Designing an antibody Fv against a peroxidase from Thermoplasmata

The target is a peroxidase from Thermoplasmata, or possibly one domain of it: MIKDYRSVELPERLKAMISYAFELTKTPWEMKEEDVFSLKNTGFSDADILAINLIISYFNFVNRIALGLGVEFTGDEVTGYRY

The starting Fv, with each chain numbered sequentially: VH: DVQLQESGPSLVKPSQTLSLTCSVTGDSVTNGNWSWIRKFPGNRLEYMGYVDIDGYTYYNPSLKSRISITRDTSKNQYYLDLNSVTTEDTATYYCANYLYGYWGQGTLVTVSA VL: DIVLTQSPATLSVTPGNSVSLSCRASQSVKDFLHWYQQKSHESPRLLIKFADYLVSGIPSRFSGSGSGTDFTLSINSVETEDFGMYFCQQNYNSSLTFGGGTKLEIK

Modelled complex:
Amino acid sequence: MIKDYRSVELPERLKAMISYAFELTKTPWEMKEEDVFSLKNTGFSDADILAINLIISYFNFVNRIALGLGVEFTGDEVTGYRY
Amino acid sequence: DVQLQESGPSLVKPSQTLSLTCSVTGDSVTNGNWSWIRKFPGNRLEYMGYVDIDGYTYYNPSLKSRISITRDTSKNQYYLDLNSVTTEDTATYYCANYLYGYWGQGTLVTVSA
Amino acid sequence: DIVLTQSPATLSVTPGNSVSLSCRASQSVKDFLHWYQQKSHESPRLLIKFADYLVSGIPSRFSGSGSGTDFTLSINSVETEDFGMYFCQQNYNSSLTFGGGTKLEIK
């Protein structure tokens, strides 16, 4: 859990998280030490960064399972999953 | 309503340790990153380092062997120690939480014999 | 380390005209580039975060653009209170470097 929730709502911290999430999702082999520092420099704790990484990794894990097993969505099935 | 105020000596002799205090009111030094930045004669700014929410420190590599940043949460203060100063360390020193736009007024520290 | 090179070093302008200030990074800093104003005997004042996000309370005549290595601060219709130093700063890596600054002065 993020320790200071006021910090998470700031646009600059959101931009840093989104940049990190995009690279970790699309080009994980290009992750660098700078990507971690870019989060630290916006005020995230080490615990926050671990949580951010785990959340992103969880969604990638689920997505890769679904794609790897050939799960297909129709309009009704997509609606049911979303709620 | 957040205020930062630098305090410490205005004159330091070469080879001594420069020690400064930042007193923070209106917010806690445990919220976010609390920084030291200096401005040299000639208008060059240098980021020195910060202490983070957990009390870990991150320093500019060019200063890493000489710099220490600490905090005292009971006093709501954080500190700069810069060892082995030379005349090249003469600058105006700022404490800041720059992501939130909080800066101290700055204190000029002169290093001379 | 990431070097930020600002140009021009000095920019003279008549109030009412518009200007653009350049900041070039030696390597990509993505969007992690910020702009500050510092007037004589004052602390730096944050104008723009993350290349193009205007800080609350900063006049809308200021704007920022760019990403990666090339960044621009624009001031439409410069006012007399805008004269002073302007710095770019990156917080992408651990060195958090500043540019050398651009002095904006009255023509």

Every structure and outcome here is a computed prediction, and none has been tested experimentally.

We begin with L:F32Y + L:F50E, which gives a far poorer predicted binder. (H: and L: mark the antibody's heavy and light chains; unprefixed residues belong to the target.) In the parent sequence, our best design so far, L:Phe32 in CDR-L1 rests against Ala16, Ser19 and Ser38, and L:Phe50 in CDR-L2 against Glu12 and Lys15. The variant cannot be placed reliably. An added hydroxyl may crowd the first site, or the new carboxylate may repel Glu12.

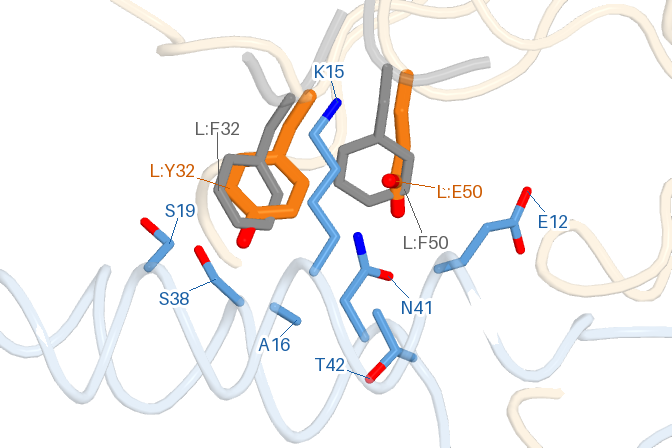
L:F32Y and L:F50E near target Glu12, Lys15, Ala16, Ser19 and Ser38, with old side chains gray, new ones orange and target residues blue. Here and below, any dashes link polar atoms that lie close in one sampled model; a bond that most other predictions lack is treated as absent in the text.

Step two, H:G32N + H:I53V, is a better predicted binder and becomes the parent sequence. In CDR-H1, asparagine brushes Arg13, where glycine had no stable contact. In CDR-H2, valine lies against Ser45 as isoleucine did. H:Asp54 now reaches Ser45 too, and H:Leu99 meets Glu12, although H:Asp52 comes near the similarly charged Asp46. The heavy chain may be settling closer, through either replacement or both.

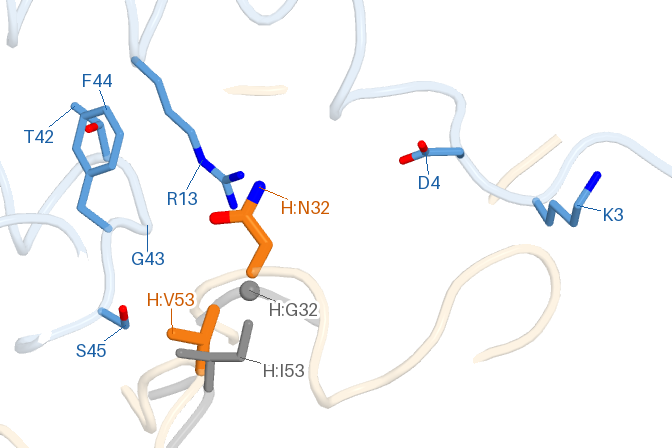
H:G32N and H:I53V beside target Arg13, Gly43 and Ser45.

With H:Y58F + L:K30D, we get a much poorer predicted binder. H:Tyr58 lay against Phe37 and Lys40, while L:Lys30 formed salt bridges with Glu23 and Asp35. No dependable pose remains. Putting aspartate opposite two acids is the likelier culprit, though the missing tyrosine hydroxyl could also matter.

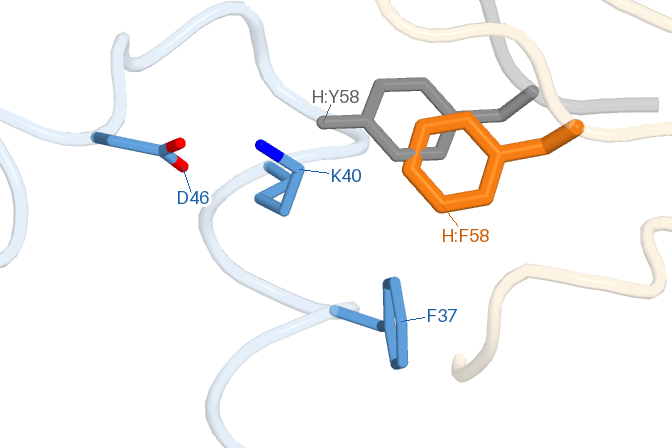
H:Y58F with target Phe37, Lys40 and Asp46.

Next comes L:D31P + L:S94E, a far poorer predicted binder whose position on the target is uncertain. In the parent sequence, L:Asp31 pairs with Lys15, and L:Ser94 in CDR-L3 touches Phe37. Proline removes that charge and may distort CDR-L1, while glutamate brings bulk and charge to an aromatic surface.

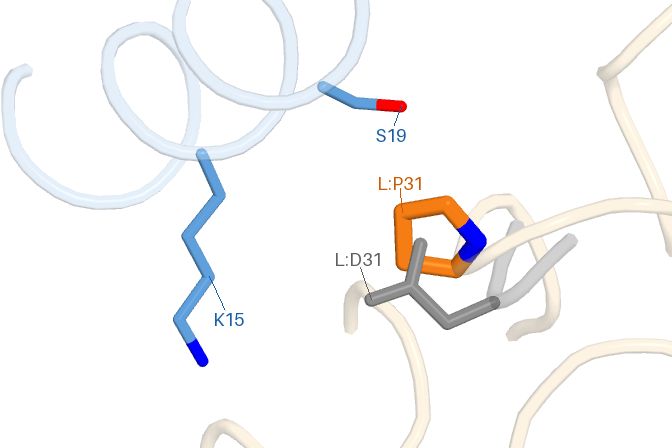
L:D31P near target Lys15 and Ser19.

Step five, H:Y50A + L:D31Q, yields a poorer predicted binder. H:Tyr50 gave a hydrogen bond to Asn41, and L:Asp31 a salt bridge to Lys15. Neither new residue holds a steady contact, and L:Leu96 also loses Asn41. Fresh packing elsewhere, on Asp46 and Lys15, apparently fails to compensate.

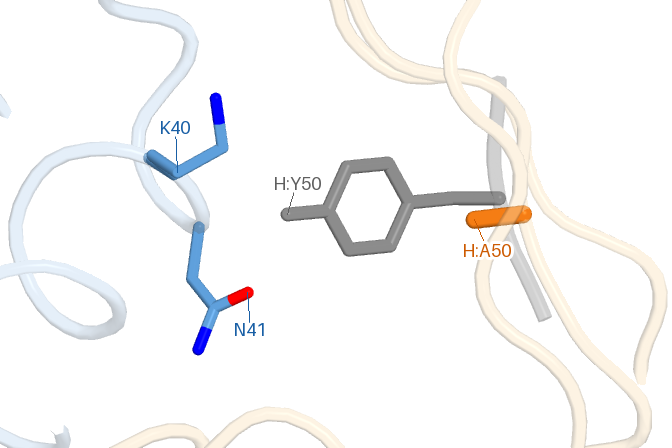
H:Y50A with target Lys40 and Asn41.

H:D54Y + L:K49N makes the Fv a much poorer predicted binder. H:Asp54 sat against Ser45 and hydrogen bonded to the backbone of Asp46, despite their shared charge. L:Lys49, a framework residue, lay along Glu12 and formed a salt bridge with it. The variant has no trustworthy pose, perhaps because tyrosine is too large or neutral asparagine cannot hold Glu12.

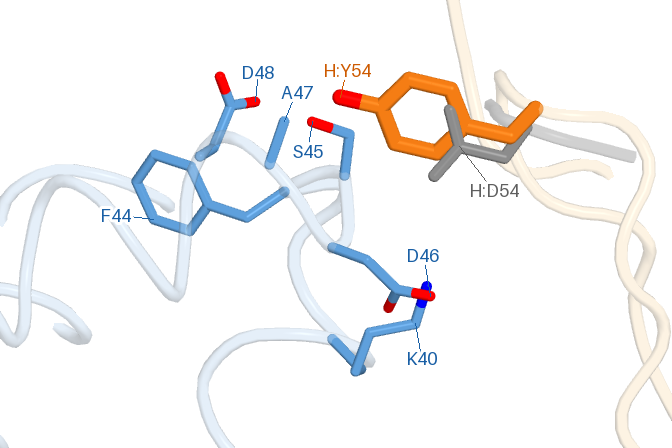
H:D54Y, with the variant overlaid on the earlier design's pose, near target Lys40, Ser45 and Asp46.

Step seven is H:D54Y + L:K49S, again a far poorer predicted binder without a reliable placement. Serine, like asparagine, lacks lysine's reach and charge. Since both variants add the same tyrosine and remove the same lysine, we cannot tell which does the damage.

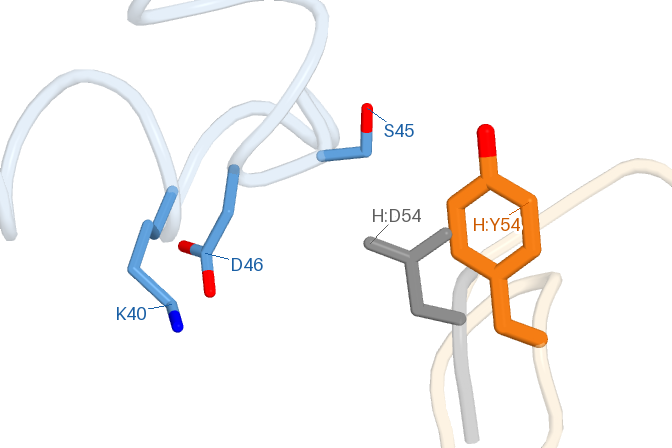
H:D54Y beside target Lys40, Ser45 and Asp46.

H:V53S + L:N93S is about as good a predicted binder as the parent sequence, which we keep. H:Ser53 only grazes Ser45, and H:Asp54 loses its packing and hydrogen bond, though H:Asp52 escapes the charge of Asp46. L:Ser93 gives up asparagine's contact with Glu34 but retains the backbone hydrogen bond to Asn41. The losses may be minor, or offset by reduced repulsion.

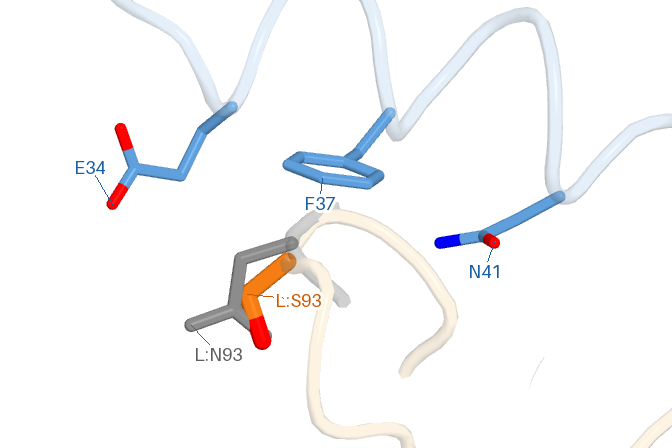
L:N93S with target Glu34, Phe37 and Asn41.

In step nine, L:N91S + L:L96P produces a better predicted binder, and both replacements carry forward. These CDR-L3 side chains both pressed against Asn41. Serine keeps only the backbone hydrogen bond, and proline makes a glancing contact. Meanwhile, H:Tyr100 gains packing with Thr42, and L:Tyr92 with Asp35. Less bulk around Asn41 may let those tyrosines sit closer.

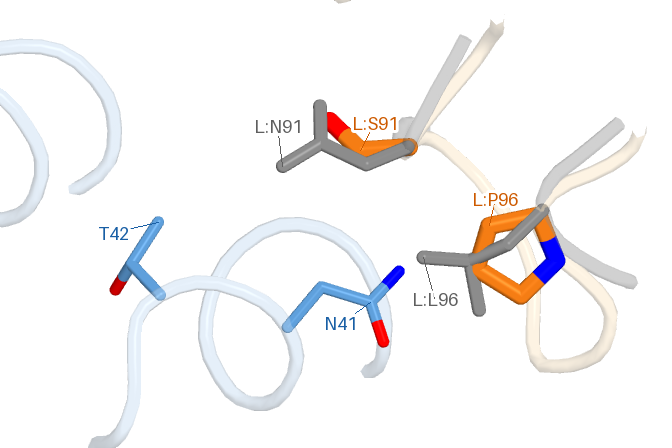
L:N91S and L:L96P around target Asn41 and Thr42.

From there, L:N93G + L:S95L is a better predicted binder and becomes the new parent sequence. Glycine drops the Glu34 contact while preserving the backbone bond to Asn41. L:Leu95, like the serine before it, has no lasting contact, and H:Asn33 loses a hydrogen bond to the Asn41 backbone. The contacts do not explain the gain; loop shape is one possibility.

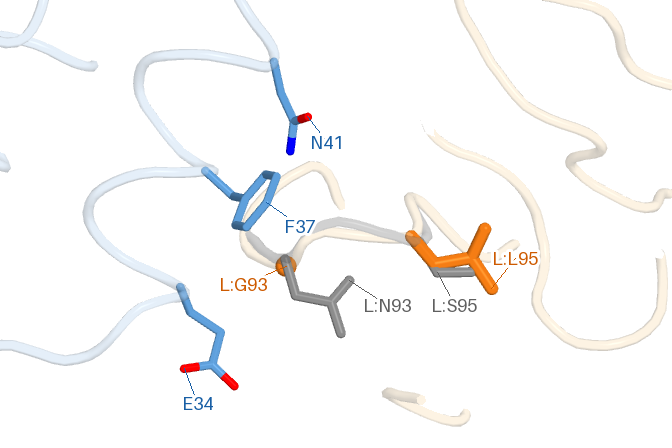
L:N93G and L:S95L with target Glu34, Phe37 and Asn41.

H:N32G + H:V53L turns out a far poorer predicted binder. H:Asn32 lightly touched Arg13, Thr42 and Gly43, whereas glycine skims only Gly43. Leucine still meets Ser45, but H:Asp54 no longer does, and H:Tyr100 loses its hydrogen bond to Arg13 and its packing with Thr42. Small local changes seem able to unseat neighboring CDR-H3.

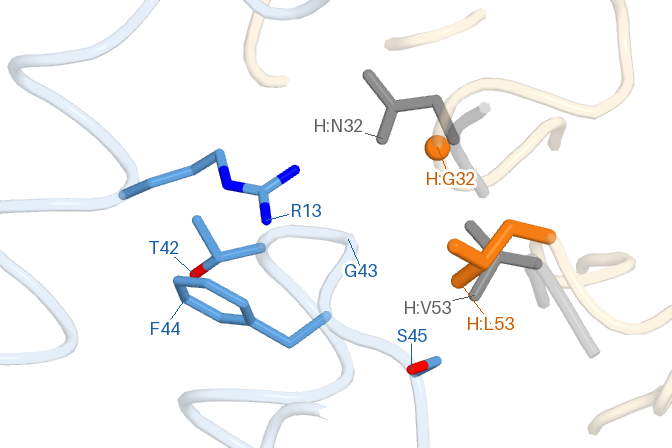
H:N32G and H:V53L near target Arg13, Thr42, Gly43 and Ser45.

Step twelve, H:N31S + L:L95I, gives neither a better nor a poorer predicted binder, so the parent sequence stays. H:Asn31 bonds to Arg13 through its backbone, which serine does equally well. Neither leucine nor isoleucine at L:95 steadily touches the target, which probably explains the tolerance there.

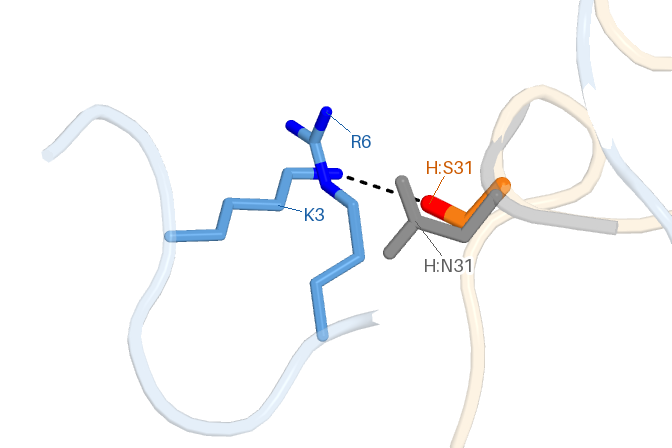
H:N31S with target Lys3 and Arg6.

A much poorer predicted binder comes from H:Y58L + H:L99W. Leucine at H:58 keeps Phe37 but loses Lys40. In CDR-H3, tryptophan retains the old leucine's contacts with Glu12 and Thr42, adds Arg13 and Gly43, and hydrogen bonds to the Thr42 backbone. Yet H:Tyr100 loses Leu10, Glu12 and its bond to Arg13. The large ring may gain its contacts at its neighbor's expense, though the replacement at H:58 could share the blame.

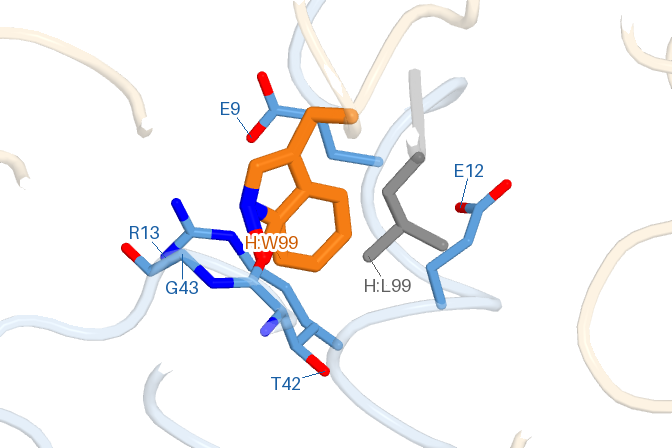
H:L99W, with the old binder overlaid on the new pose, near target Glu12, Arg13, Thr42 and Gly43.

H:Y98Q + L:D31E leaves us with an equally good predicted binder, and we do not adopt it. H:Tyr98 only brushed Asn41, and glutamine has no steady contact. L:Glu31 trades the Lys15 salt bridge for packing against that lysine and a hydrogen bond to Ser19, while H:Leu99 loses Glu12. The salt bridge therefore looks replaceable, at least when other contacts stand in.

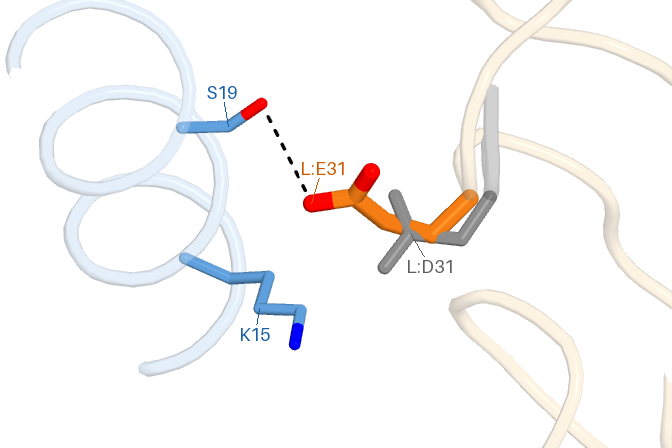
L:D31E between target Lys15 and Ser19.

With H:D52F + L:F32V, the Fv becomes a far poorer predicted binder. Phenylalanine at H:52 removes the repulsion with Asp46 but reduces the Lys40 salt bridge to mere packing. Valine at L:32 appears too short to reach Ala16, Ser19 and Ser38. H:Tyr58 also loses Lys40, and L:Tyr92 its packing with Ser38, so both chains give up part of their hold.

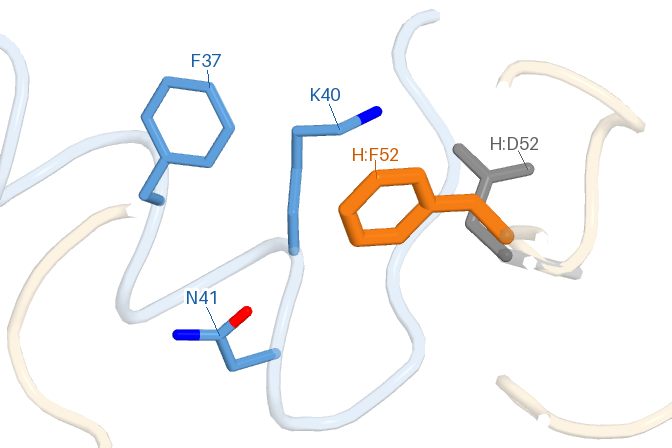
H:D52F beside target Phe37, Lys40 and Asn41.

Step sixteen, H:V53L + H:Y100H, is a poorer predicted binder. Leucine adds Gly43 to the Ser45 contact. H:Tyr100 spanned Leu10, Glu12 and Thr42, with hydrogen bonds to Arg13 and the Thr42 backbone, whereas the smaller histidine touches and bonds to Glu12 alone. The salt bridge from H:Asp52 to Lys40 also goes, as does the packing of H:Asp54 and L:Lys49. Histidine's shorter reach is a plausible cause, but leucine at H:53 has now appeared in two poorer variants.

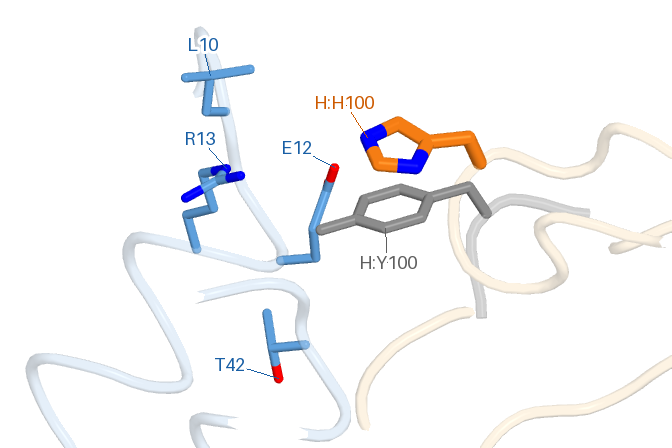
H:Y100H with target Leu10, Glu12, Arg13 and Thr42.

The best design is thus the one from step ten, a far better predicted binder than the start, with a confidently modelled interface. It carries H:G32N + H:I53V + L:N91S + L:N93G + L:S95L + L:L96P: VH: DVQLQESGPSLVKPSQTLSLTCSVTGDSVTNNNWSWIRKFPGNRLEYMGYVDVDGYTYYNPSLKSRISITRDTSKNQYYLDLNSVTTEDTATYYCANYLYGYWGQGTLVTVSA VL: DIVLTQSPATLSVTPGNSVSLSCRASQSVKDFLHWYQQKSHESPRLLIKFADYLVSGIPSRFSGSGSGTDFTLSINSVETEDFGMYFCQQSYGSLPTFGGGTKLEIK

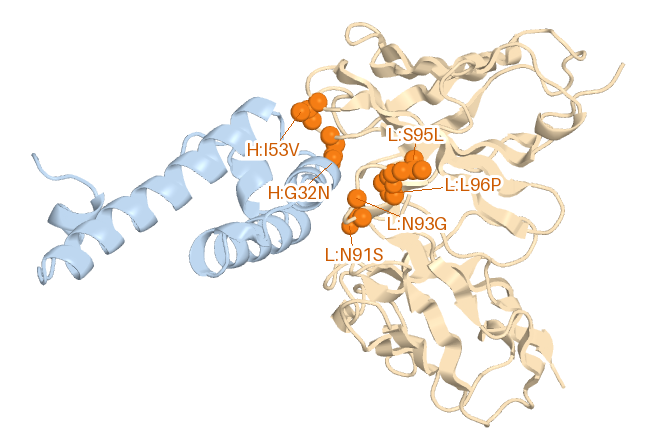
The whole final complex, with the target pale blue, the binder pale orange and side chains that differ from the start as orange spheres.

So what does this target want? Every replacement came paired, so individual preferences are inferences. The predictions favor complementary charges: lysine at L:30 for Glu23 and Asp35, lysine at L:49 for Glu12, aspartate at H:52 for Lys40, and an acidic residue at L:31 near Lys15. They favor aromatic rings at H:100 across Leu10, Glu12 and Thr42, at H:58 against Phe37 and Lys40, at L:32 over Ala16, Ser19 and Ser38, and at L:50 beside Glu12 and Lys15. L:Tyr92, never varied, covers Glu34, Asp35 and Ser38.

Around Asn41, the predictions favor small residues at L:91 and L:93, which bond through their backbones, with proline at L:96. Near the loop from Gly43 to Ser45, they favor asparagine at H:32 and compact valine at H:53. They argue against placing acids opposite the target's acids, trimming the main aromatic side chains, and adding bulk at H:54 or H:99, where a larger residue may displace more than it contributes.